# Reading a nanobody interface, change by change

The target is a DUF5615 family PIN-like protein from Verrucomicrobiota, possibly a single domain of it. The binder is a 114-residue nanobody, numbered sequentially along its chain rather than by an antibody scheme.

Target: MKVLLDECVPRPIRTLLPSHEVSTVQQAGWGRISNGDLLLRAEERFEVFITSDKNLRYQQKLSSRRIGIIELLTTDWVILNRMSQALNDAINSLNPKNSYIEIQLPKHF

Starting design: QVQLVESGGGLVQAEGSLRLSCLVSGDISGSYIMGWYRQAPGKQREFVARISSFDMEWYADSVRGRFTISKDNSKKTLYLQMGSLQPEDTAVYYCRLLPDDDYWGQGTQVTVSS

Folding the sequences together gives this model.
């Protein structure tokens, strides 16, 4: 899938997504635009947006967007690096009826 | 070099059906998005439907349940099956392909008479 990483998401996450085309908000030149404008641009060119912004679902009408959203509950790379399966499973479960997924921390961390 | 050629447009009575095709020439690597857009006279171009290289489908609310997008990778062809057509569906329909670059077809006219 074409995946966009929000600014605060650790760039090494791309190493967990070898079957996807990963870009960053900075590489797209979108580092300083509002969340509404960002999603409007992203839904035209990307399929998945990965963010750590916990407020996104309350600020935007996400059900009308043409993009799947993965919310990370941590930006700690040590923890994220152990969650490759959960991240890929979440991306693979995205669809129009389930377009927003929170990645939960594993029970044993 | 990638080129898109639409076909299958025409004149149809209300409640009728049409199937649009978009033939892709050239090589595409990596992830991509393919879709259909339409533009009625005096209106802005609007999204109709899209499908990803992973078969994720999105529809505009105005066509959900009436239109079906599909692709055939072996024929390098994108389809739009349009059912229950209404006069409001009258437009030029454009094929779009988005690997790294953004490609558009020249469009095919669909006219729905009442």
């Amino acid at each position: 899938m074409k995946v966009l990483l929000d600014e605060c998401v650790p760039r090494p996450i791309r190493t967990l997504l070898p079957s996807h085309e990963v870009s960053t908000v900075q590489q797209a030149g979108w580092g300083r635009i509002s969340n509404g404008d960002l999603l409007l641009r992203a839904e035209e060119r990307f399929e998945v947006f990965i963010t750590s912004d916990k407020n996104l679902r309350y600020q935007q009408k996400l059900s009308s967007r043409r993009i799947g959203i993965i919310e990370l509950l941590t930006t700690d790379w040590v923890i994220l690096n152990r969650m490759s399966q959960a991240l890929n499973d979440a991306i693979n479960s995205l669809n129009p009826k389930n377009s927003y997924i929170e990645i939960q921390l594993p029970k044993h961390f | 070099q990638v080129q898109l050629v639409e076909s299958g447009g025409g004149l149809v009575q209300a409640e009728g059906s049409l199937r649009l095709s978009c033939l892709v020439s050239g090589d595409i690597s990596g992830s991509y998005i393919m879709g259909w857009y339409r533009q009625a006279p005096g209106k802005q171009r609007e999204f109709v439907a899209r499908i990803s290289s992973f078969d994720m489908e999105w529809y505009a609310d105005s066509v959900r349940g009436r239109f079906t997008i599909s692709k055939d990778n072996s024929k390098k062809t994108l389809y739009l099956q349009m059912g229950s057509l209404q006069p409001e569906d009258t437009a030029v329909y454009y094929c779009r392909l988005l690997p790294d670059d953004d490609y558009w077809g020249q469009g095919t006219q669909v006219t729905v008479s009442s």

All structures and outcomes here are computed predictions of the interface, not measurements.

The starting design uses all three CDR loops. CDR1 lies against target Met1, Lys2, Glu21, Phe46 and Glu47. CDR2 reaches target Met1, Glu47 and the loops around Arg66 and Pro96. CDR3 meets target Lys2 and the helical residues Glu44 and Arg45. From the binder's framework, Tyr37 hydrogen-bonds to target Glu44 and Phe47 rests on target Arg66.

Each mutant is built on the current lead, the best design so far, and compared with it.

## 1. S31Y+F54L

For the S31Y+F54L mutant, we'd expect weaker binding than the starting design's. Binder Ser31 in CDR1 nestles against target Met1, Lys2 and Glu21, hydrogen-bonding to the Met1 backbone, while binder Phe54 in CDR2 leans on Met1. The mutant cannot be placed reliably on the target. Tyrosine may crowd the serine's site, but either change could be responsible.

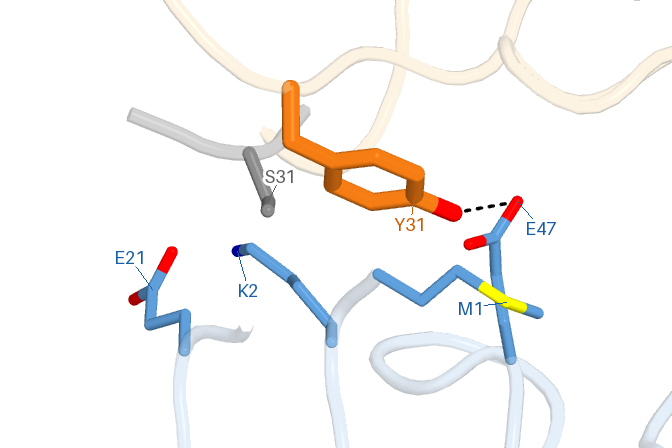
S31Y near target Met1, Lys2, Glu21 and Glu47, with the old side chain gray, the new one orange and the target's residues blue. The close-ups each come from a single predicted structure, whose polar contacts are dashed; the text follows the consensus of the predictions, so the two can differ.

## 2. F54A

When F54A is introduced, predicted binding improves. Alanine at binder position 54 still touches target Met1, so the aromatic ring seems unnecessary, and removing it may let CDR2 settle more comfortably. This mutant becomes the current lead.

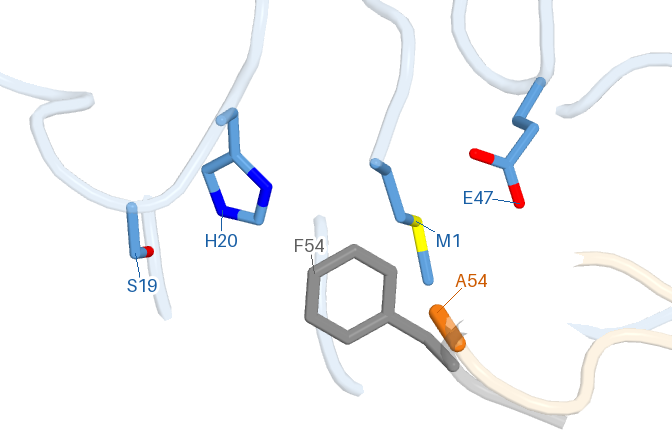
F54A beside target Met1, Ser19, His20 and Glu47.

## 3. A54N+W58M

A54N+W58M is predicted to be far worse. In the lead's CDR2, Ala54 touches target Met1 and Trp58 spreads over target Arg66, Ile67 and Pro96. No dependable binding arrangement emerges for the mutant. Methionine probably cannot replace the broad indole ring, though the polar asparagine may also hurt.

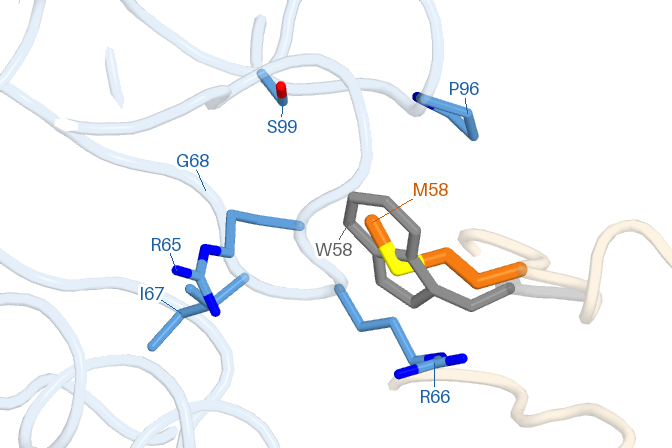
W58M among target Arg65, Arg66, Ile67, Gly68, Pro96 and Ser99.

## 4. G30S

For G30S, we'd expect much weaker binding than the current lead's. Binder Gly30 in CDR1 only grazes target Glu21, yet with serine the model finds no convincing complex. So faint a contact does not explain this; perhaps the loop needs a backbone shape that glycine adopts easily.

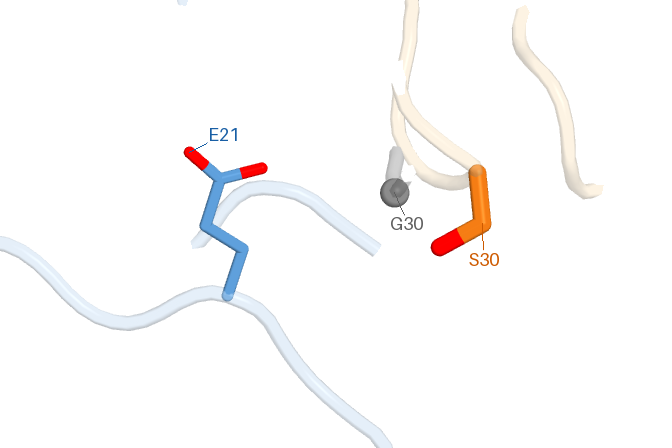
G30S next to target Glu21.

## 5. R50L

With R50L, predicted binding declines sharply, and the binder's placement becomes uncertain. Binder Arg50 in CDR2 hydrogen-bonds to the backbone of target Glu43, Phe46 and Arg66, and lies against Arg66 despite their shared positive charge. Leucine's side chain cannot donate hydrogen bonds, which likely accounts for the loss.

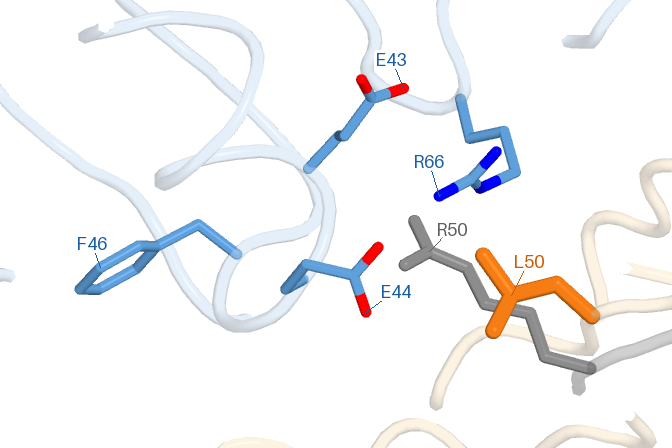
R50L with target Glu43, Glu44, Phe46 and Arg66.

## 6. S31G

The prediction for S31G is far worse. In the lead, binder Ser31 touches target Lys2 and Glu21 and bonds to Glu21 through its backbone; the mutant has no trustworthy docked structure. Glycine could still make a backbone bond, so lost side-chain packing or a looser CDR1 is the likelier cause.

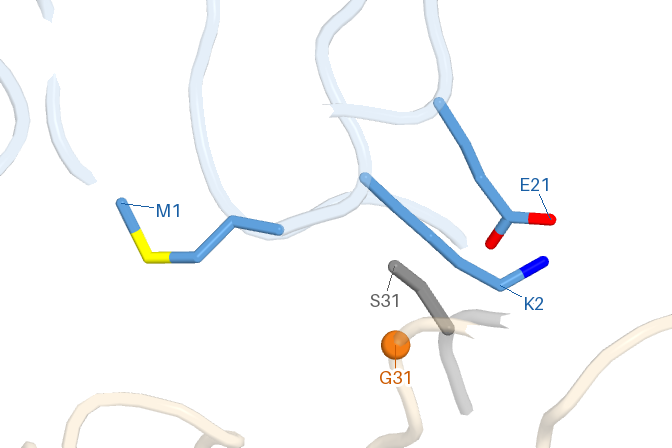
S31G facing target Met1, Lys2 and Glu21.

## 7. L98D+D100E

For L98D+D100E, we'd expect binding to be much weaker. In CDR3, binder Leu98 brushes target Lys2, Glu44 and Arg45. Binder Asp100 forms a salt bridge with Lys2 and a backbone hydrogen bond to Arg45, and sits near target Glu21. The mutant cannot be positioned with confidence. Aspartate might repel Glu44, or the longer glutamate might crowd Glu21; the pair cannot tell us which.

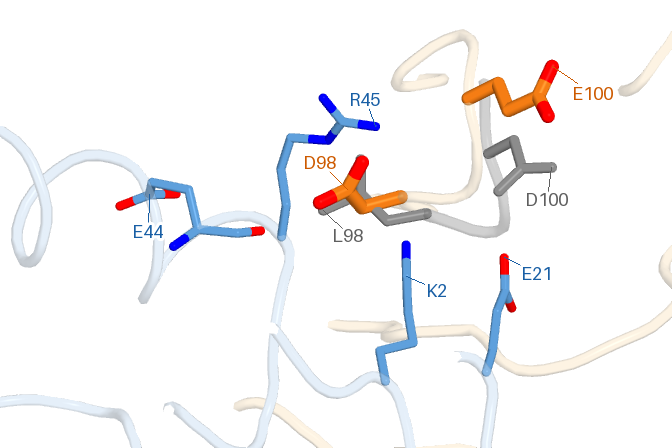
L98D+D100E near target Lys2, Glu21, Glu44 and Arg45.

## 8. S52K

When S52K enters the current lead, modelled binding falls steeply. Binder Ser52 in CDR2 touches and hydrogen-bonds to target Glu47. Lysine looks like a natural partner for that glutamate, but it yields no reliable complex. Its long side chain probably lacks room.

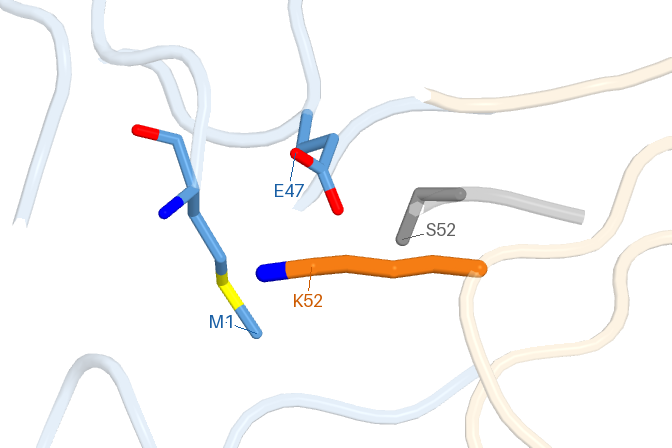
S52K beside target Met1 and Glu47.

## 9. D101Y

D101Y is computed to be far worse, with no well-defined way of sitting on the target. Binder Asp101 in CDR3 has only a glancing contact with target Arg45, too little to explain the result. A bulky ring may disturb the loop.

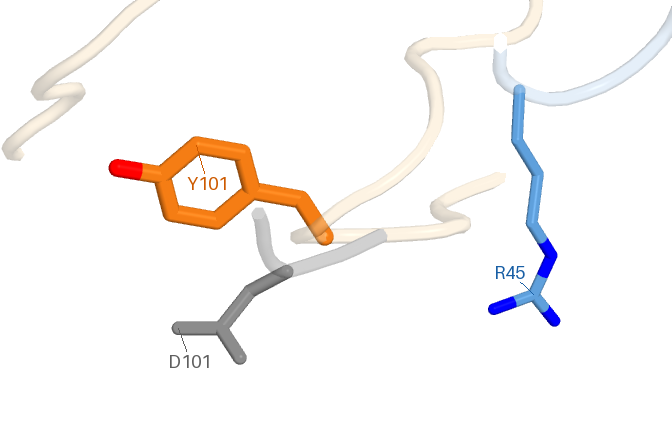
D101Y near target Arg45.

## 10. L98V

For L98V, we'd expect stronger binding than the current lead's. Where binder Leu98 merely skims target Lys2, Glu44 and Arg45, valine rests properly against Arg45. The shorter, branched side chain seems to suit the nonpolar stem of that arginine. The lead now carries F54A+L98V.

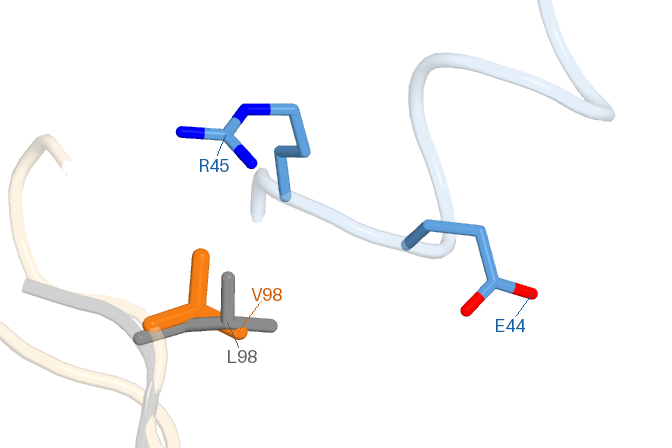
L98V with target Glu44 and Arg45.

## 11. P99S

With P99S, predicted binding declines. Binder Pro99 in CDR3 makes a backbone hydrogen bond to target Lys2. Serine keeps it and adds one to target Arg45, while binder Met56 gains contact with target Asn95. These gains do not explain the decline, although losing proline's rigidity could carry a cost.

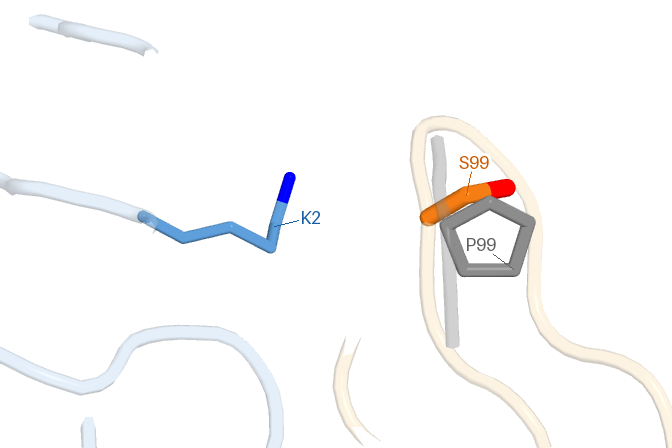
P99S next to target Lys2.

## 12. D101G

For D101G, the prediction is essentially no difference. Like aspartate, glycine at binder position 101 hardly meets target Arg45, and binder Asp100 no longer sits close to the like-charged target Glu21. The Asp101 side chain seems dispensable, suggesting that tyrosine's problem was bulk. The lead is unchanged.

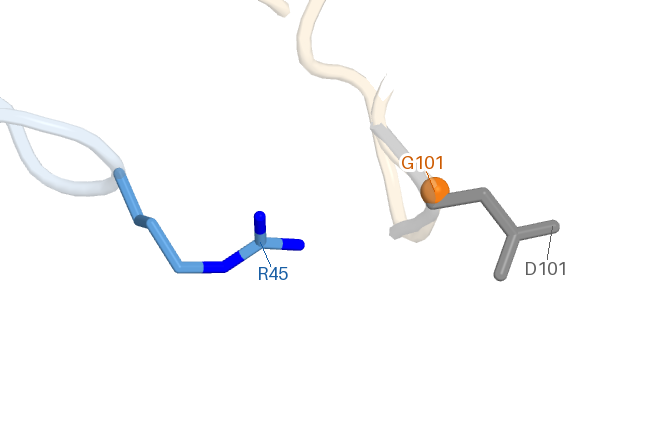
D101G near target Arg45.

## 13. S52N

For S52N, we'd expect weaker binding. Asparagine preserves binder Ser52's hydrogen bond and packing with target Glu47. However, binder Ala54 loses target Met1, and binder Trp58 trades target Ile67 for Asn95. Even a modestly larger residue appears to displace CDR2, consistent with the lysine result.

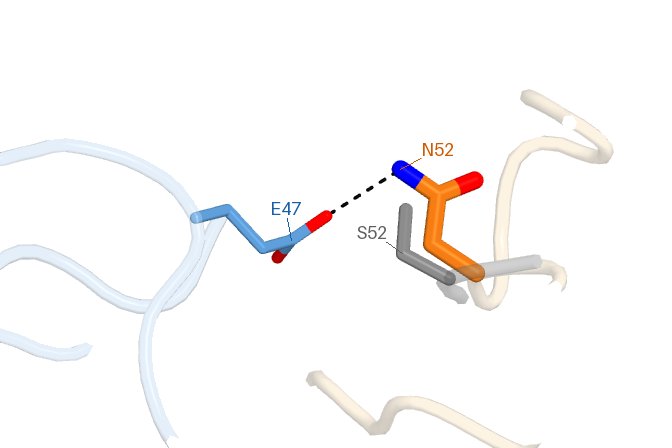
S52N facing target Glu47.

## 14. M34I

When M34I is introduced, predicted binding improves. Neither residue at this CDR1 position keeps a steady contact with the target, so the interface offers no direct explanation. The position usually points into a nanobody's core, where isoleucine might steady the loop. M34I joins F54A and L98V in the lead.

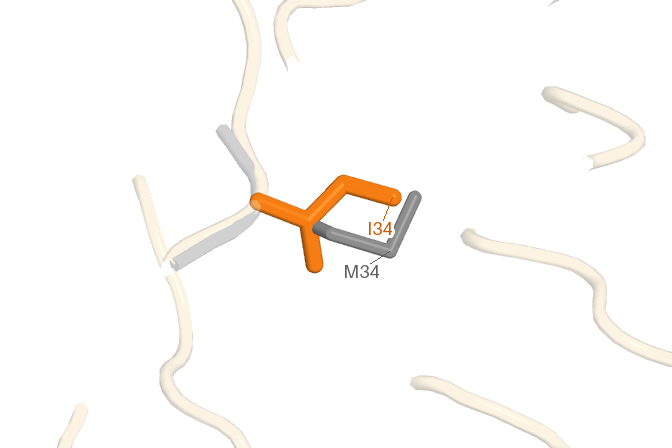
M34I, with no target residue close enough to be drawn.

## 15. I28V

I28V is predicted to make little difference. Binder position 28 in CDR1 has no lasting contact with the target as either isoleucine or valine, and trimming a methyl group appears harmless. The lead keeps Ile28.

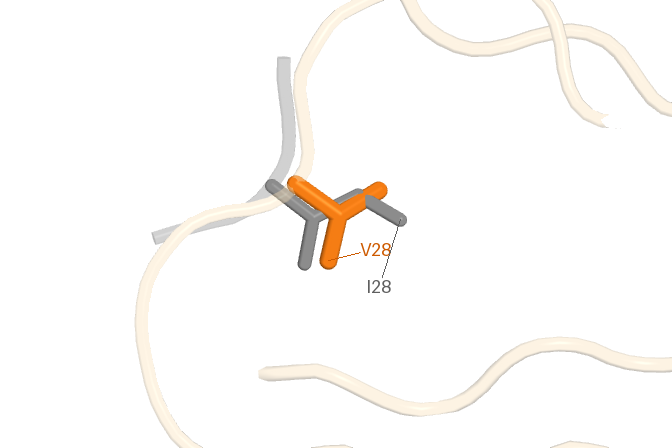
I28V, with no target residue near enough to be shown.

## 16. V98Q

For V98Q, we'd expect far weaker binding than the current lead's. Glutamine exchanges binder Val98's packing on target Arg45 for a hydrogen bond to the backbone of target Glu44. Binder Tyr37 gains a bond to target Arg66, but binder Asp102 loses its salt bridge with Arg45 and binder Ser31 leaves target Met1. The new bonds apparently cannot repay the disrupted fit.

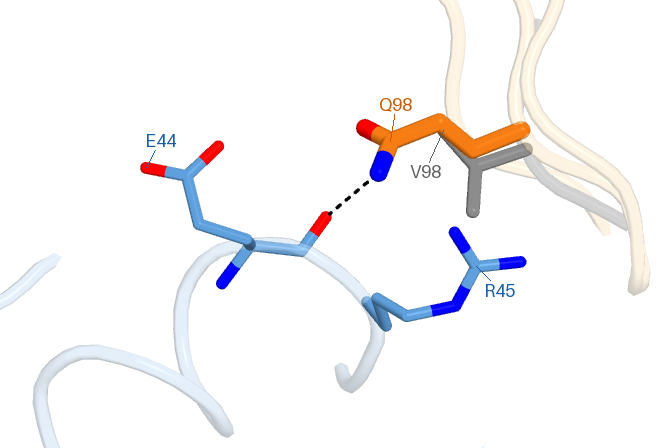
V98Q beside target Glu44 and Arg45.

## 17. G30H+R50W

With G30H+R50W, modelled binding drops heavily. Histidine loses binder Gly30's faint touch on target Glu21. Tryptophan lies against target Glu43, Glu44 and Arg66 but makes none of binder Arg50's bonds to the target backbone. Binder Tyr37 gains a bond to Arg66, while binder Ser31 loses its packing on target Met1 and its bond to Glu21. Both positions also fared badly when changed singly, so both may contribute.

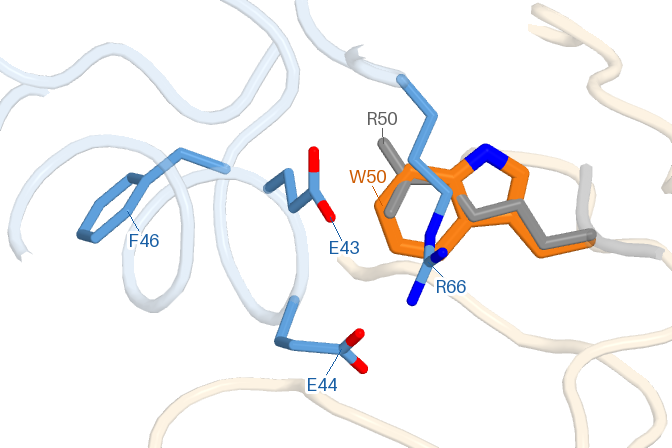
R50W among target Glu43, Glu44, Phe46 and Arg66.

## 18. E57I+P99S

E57I+P99S is predicted to be better. Binder position 57 in CDR2 only grazes target Pro96, before and after. Binder Ser99 again keeps the backbone bond to target Lys2 and adds one to Arg45. P99S alone was unfavorable, which hints at a benefit from isoleucine, but that lead lacked M34I and E57I is never tested alone. Both changes enter the lead together.

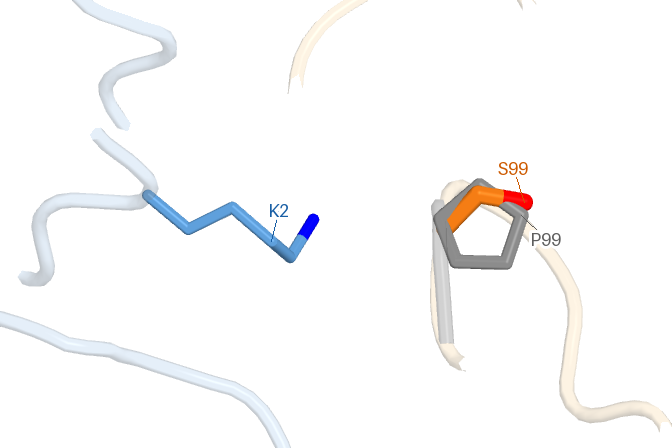
P99S next to target Lys2.

## 19. V98R+D102L

For V98R+D102L, we'd expect much weaker binding. Arginine at binder position 98 still touches target Arg45 but brings a like charge beside it, while leucine removes binder Asp102's salt bridge to the same residue. Binder Ile33 and Ser99 lose their contacts with target Lys2, and binder Arg50 loses its bond to the target Phe46 backbone. Both changes plausibly worsen the charge balance around Arg45, so neither can be blamed alone.

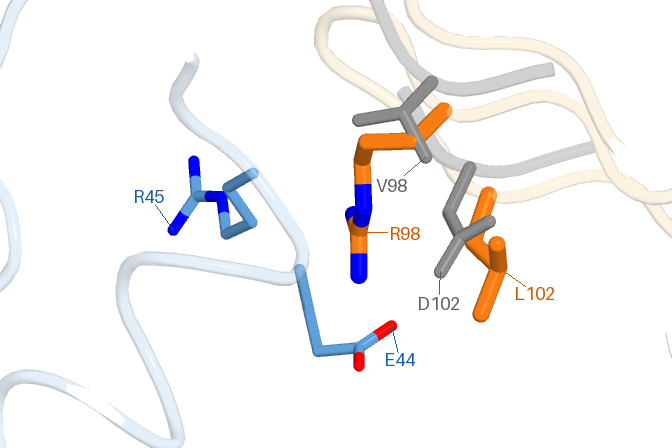
V98R+D102L with target Glu44 and Arg45.

## The resulting design

The best design overall is mutant 18, which carries M34I+F54A+E57I+L98V+P99S. Its interface is modelled with confidence, and it is predicted to bind far better than the starting design.

Final design: QVQLVESGGGLVQAEGSLRLSCLVSGDISGSYIIGWYRQAPGKQREFVARISSADMIWYADSVRGRFTISKDNSKKTLYLQMGSLQPEDTAVYYCRLVSDDDYWGQGTQVTVSS

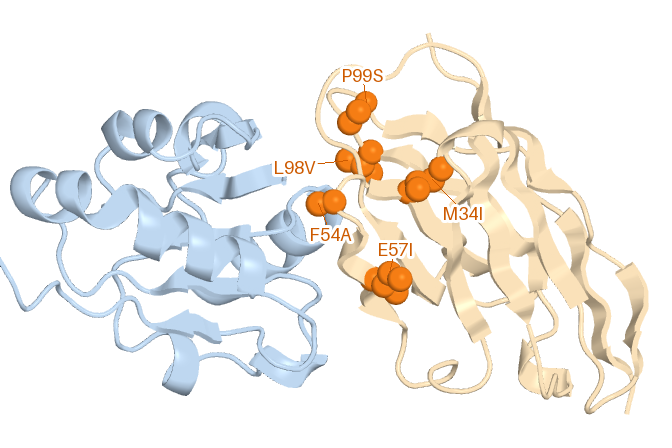
The whole final complex, with the target pale blue, the binder pale orange and the side chains that differ from the start as orange spheres.

## What this target wants from a binder

The predictions favor small side chains near target Met1, Lys2, Glu21 and Glu47: binder Ser31, Ser52 and Ala54, with Gly30 kept alongside. Binder Arg50 appears to anchor the interface by bonding to the target backbone, a job that neither leucine nor tryptophan takes over. Binder Trp58 covers the target's Arg65 to Ile67 loop and Pro96, and is retained, though it is never changed on its own.

Around the target helix, the models favor compact, nonpolar Val98 against Arg45. They also retain salt bridges from binder Asp102 to target Arg45 and from binder Arg96 to target Glu44. Away from the main contacts, binder Ile34 is favored, while Ile57 and Ser99 are supported only as a pair.

The predictions disfavor enlarging binder position 52, putting a bulky ring at 101, and placing a long polar residue at 98. They also warn against judging a change by its new hydrogen bonds alone, since these can appear while the overall fit gets worse.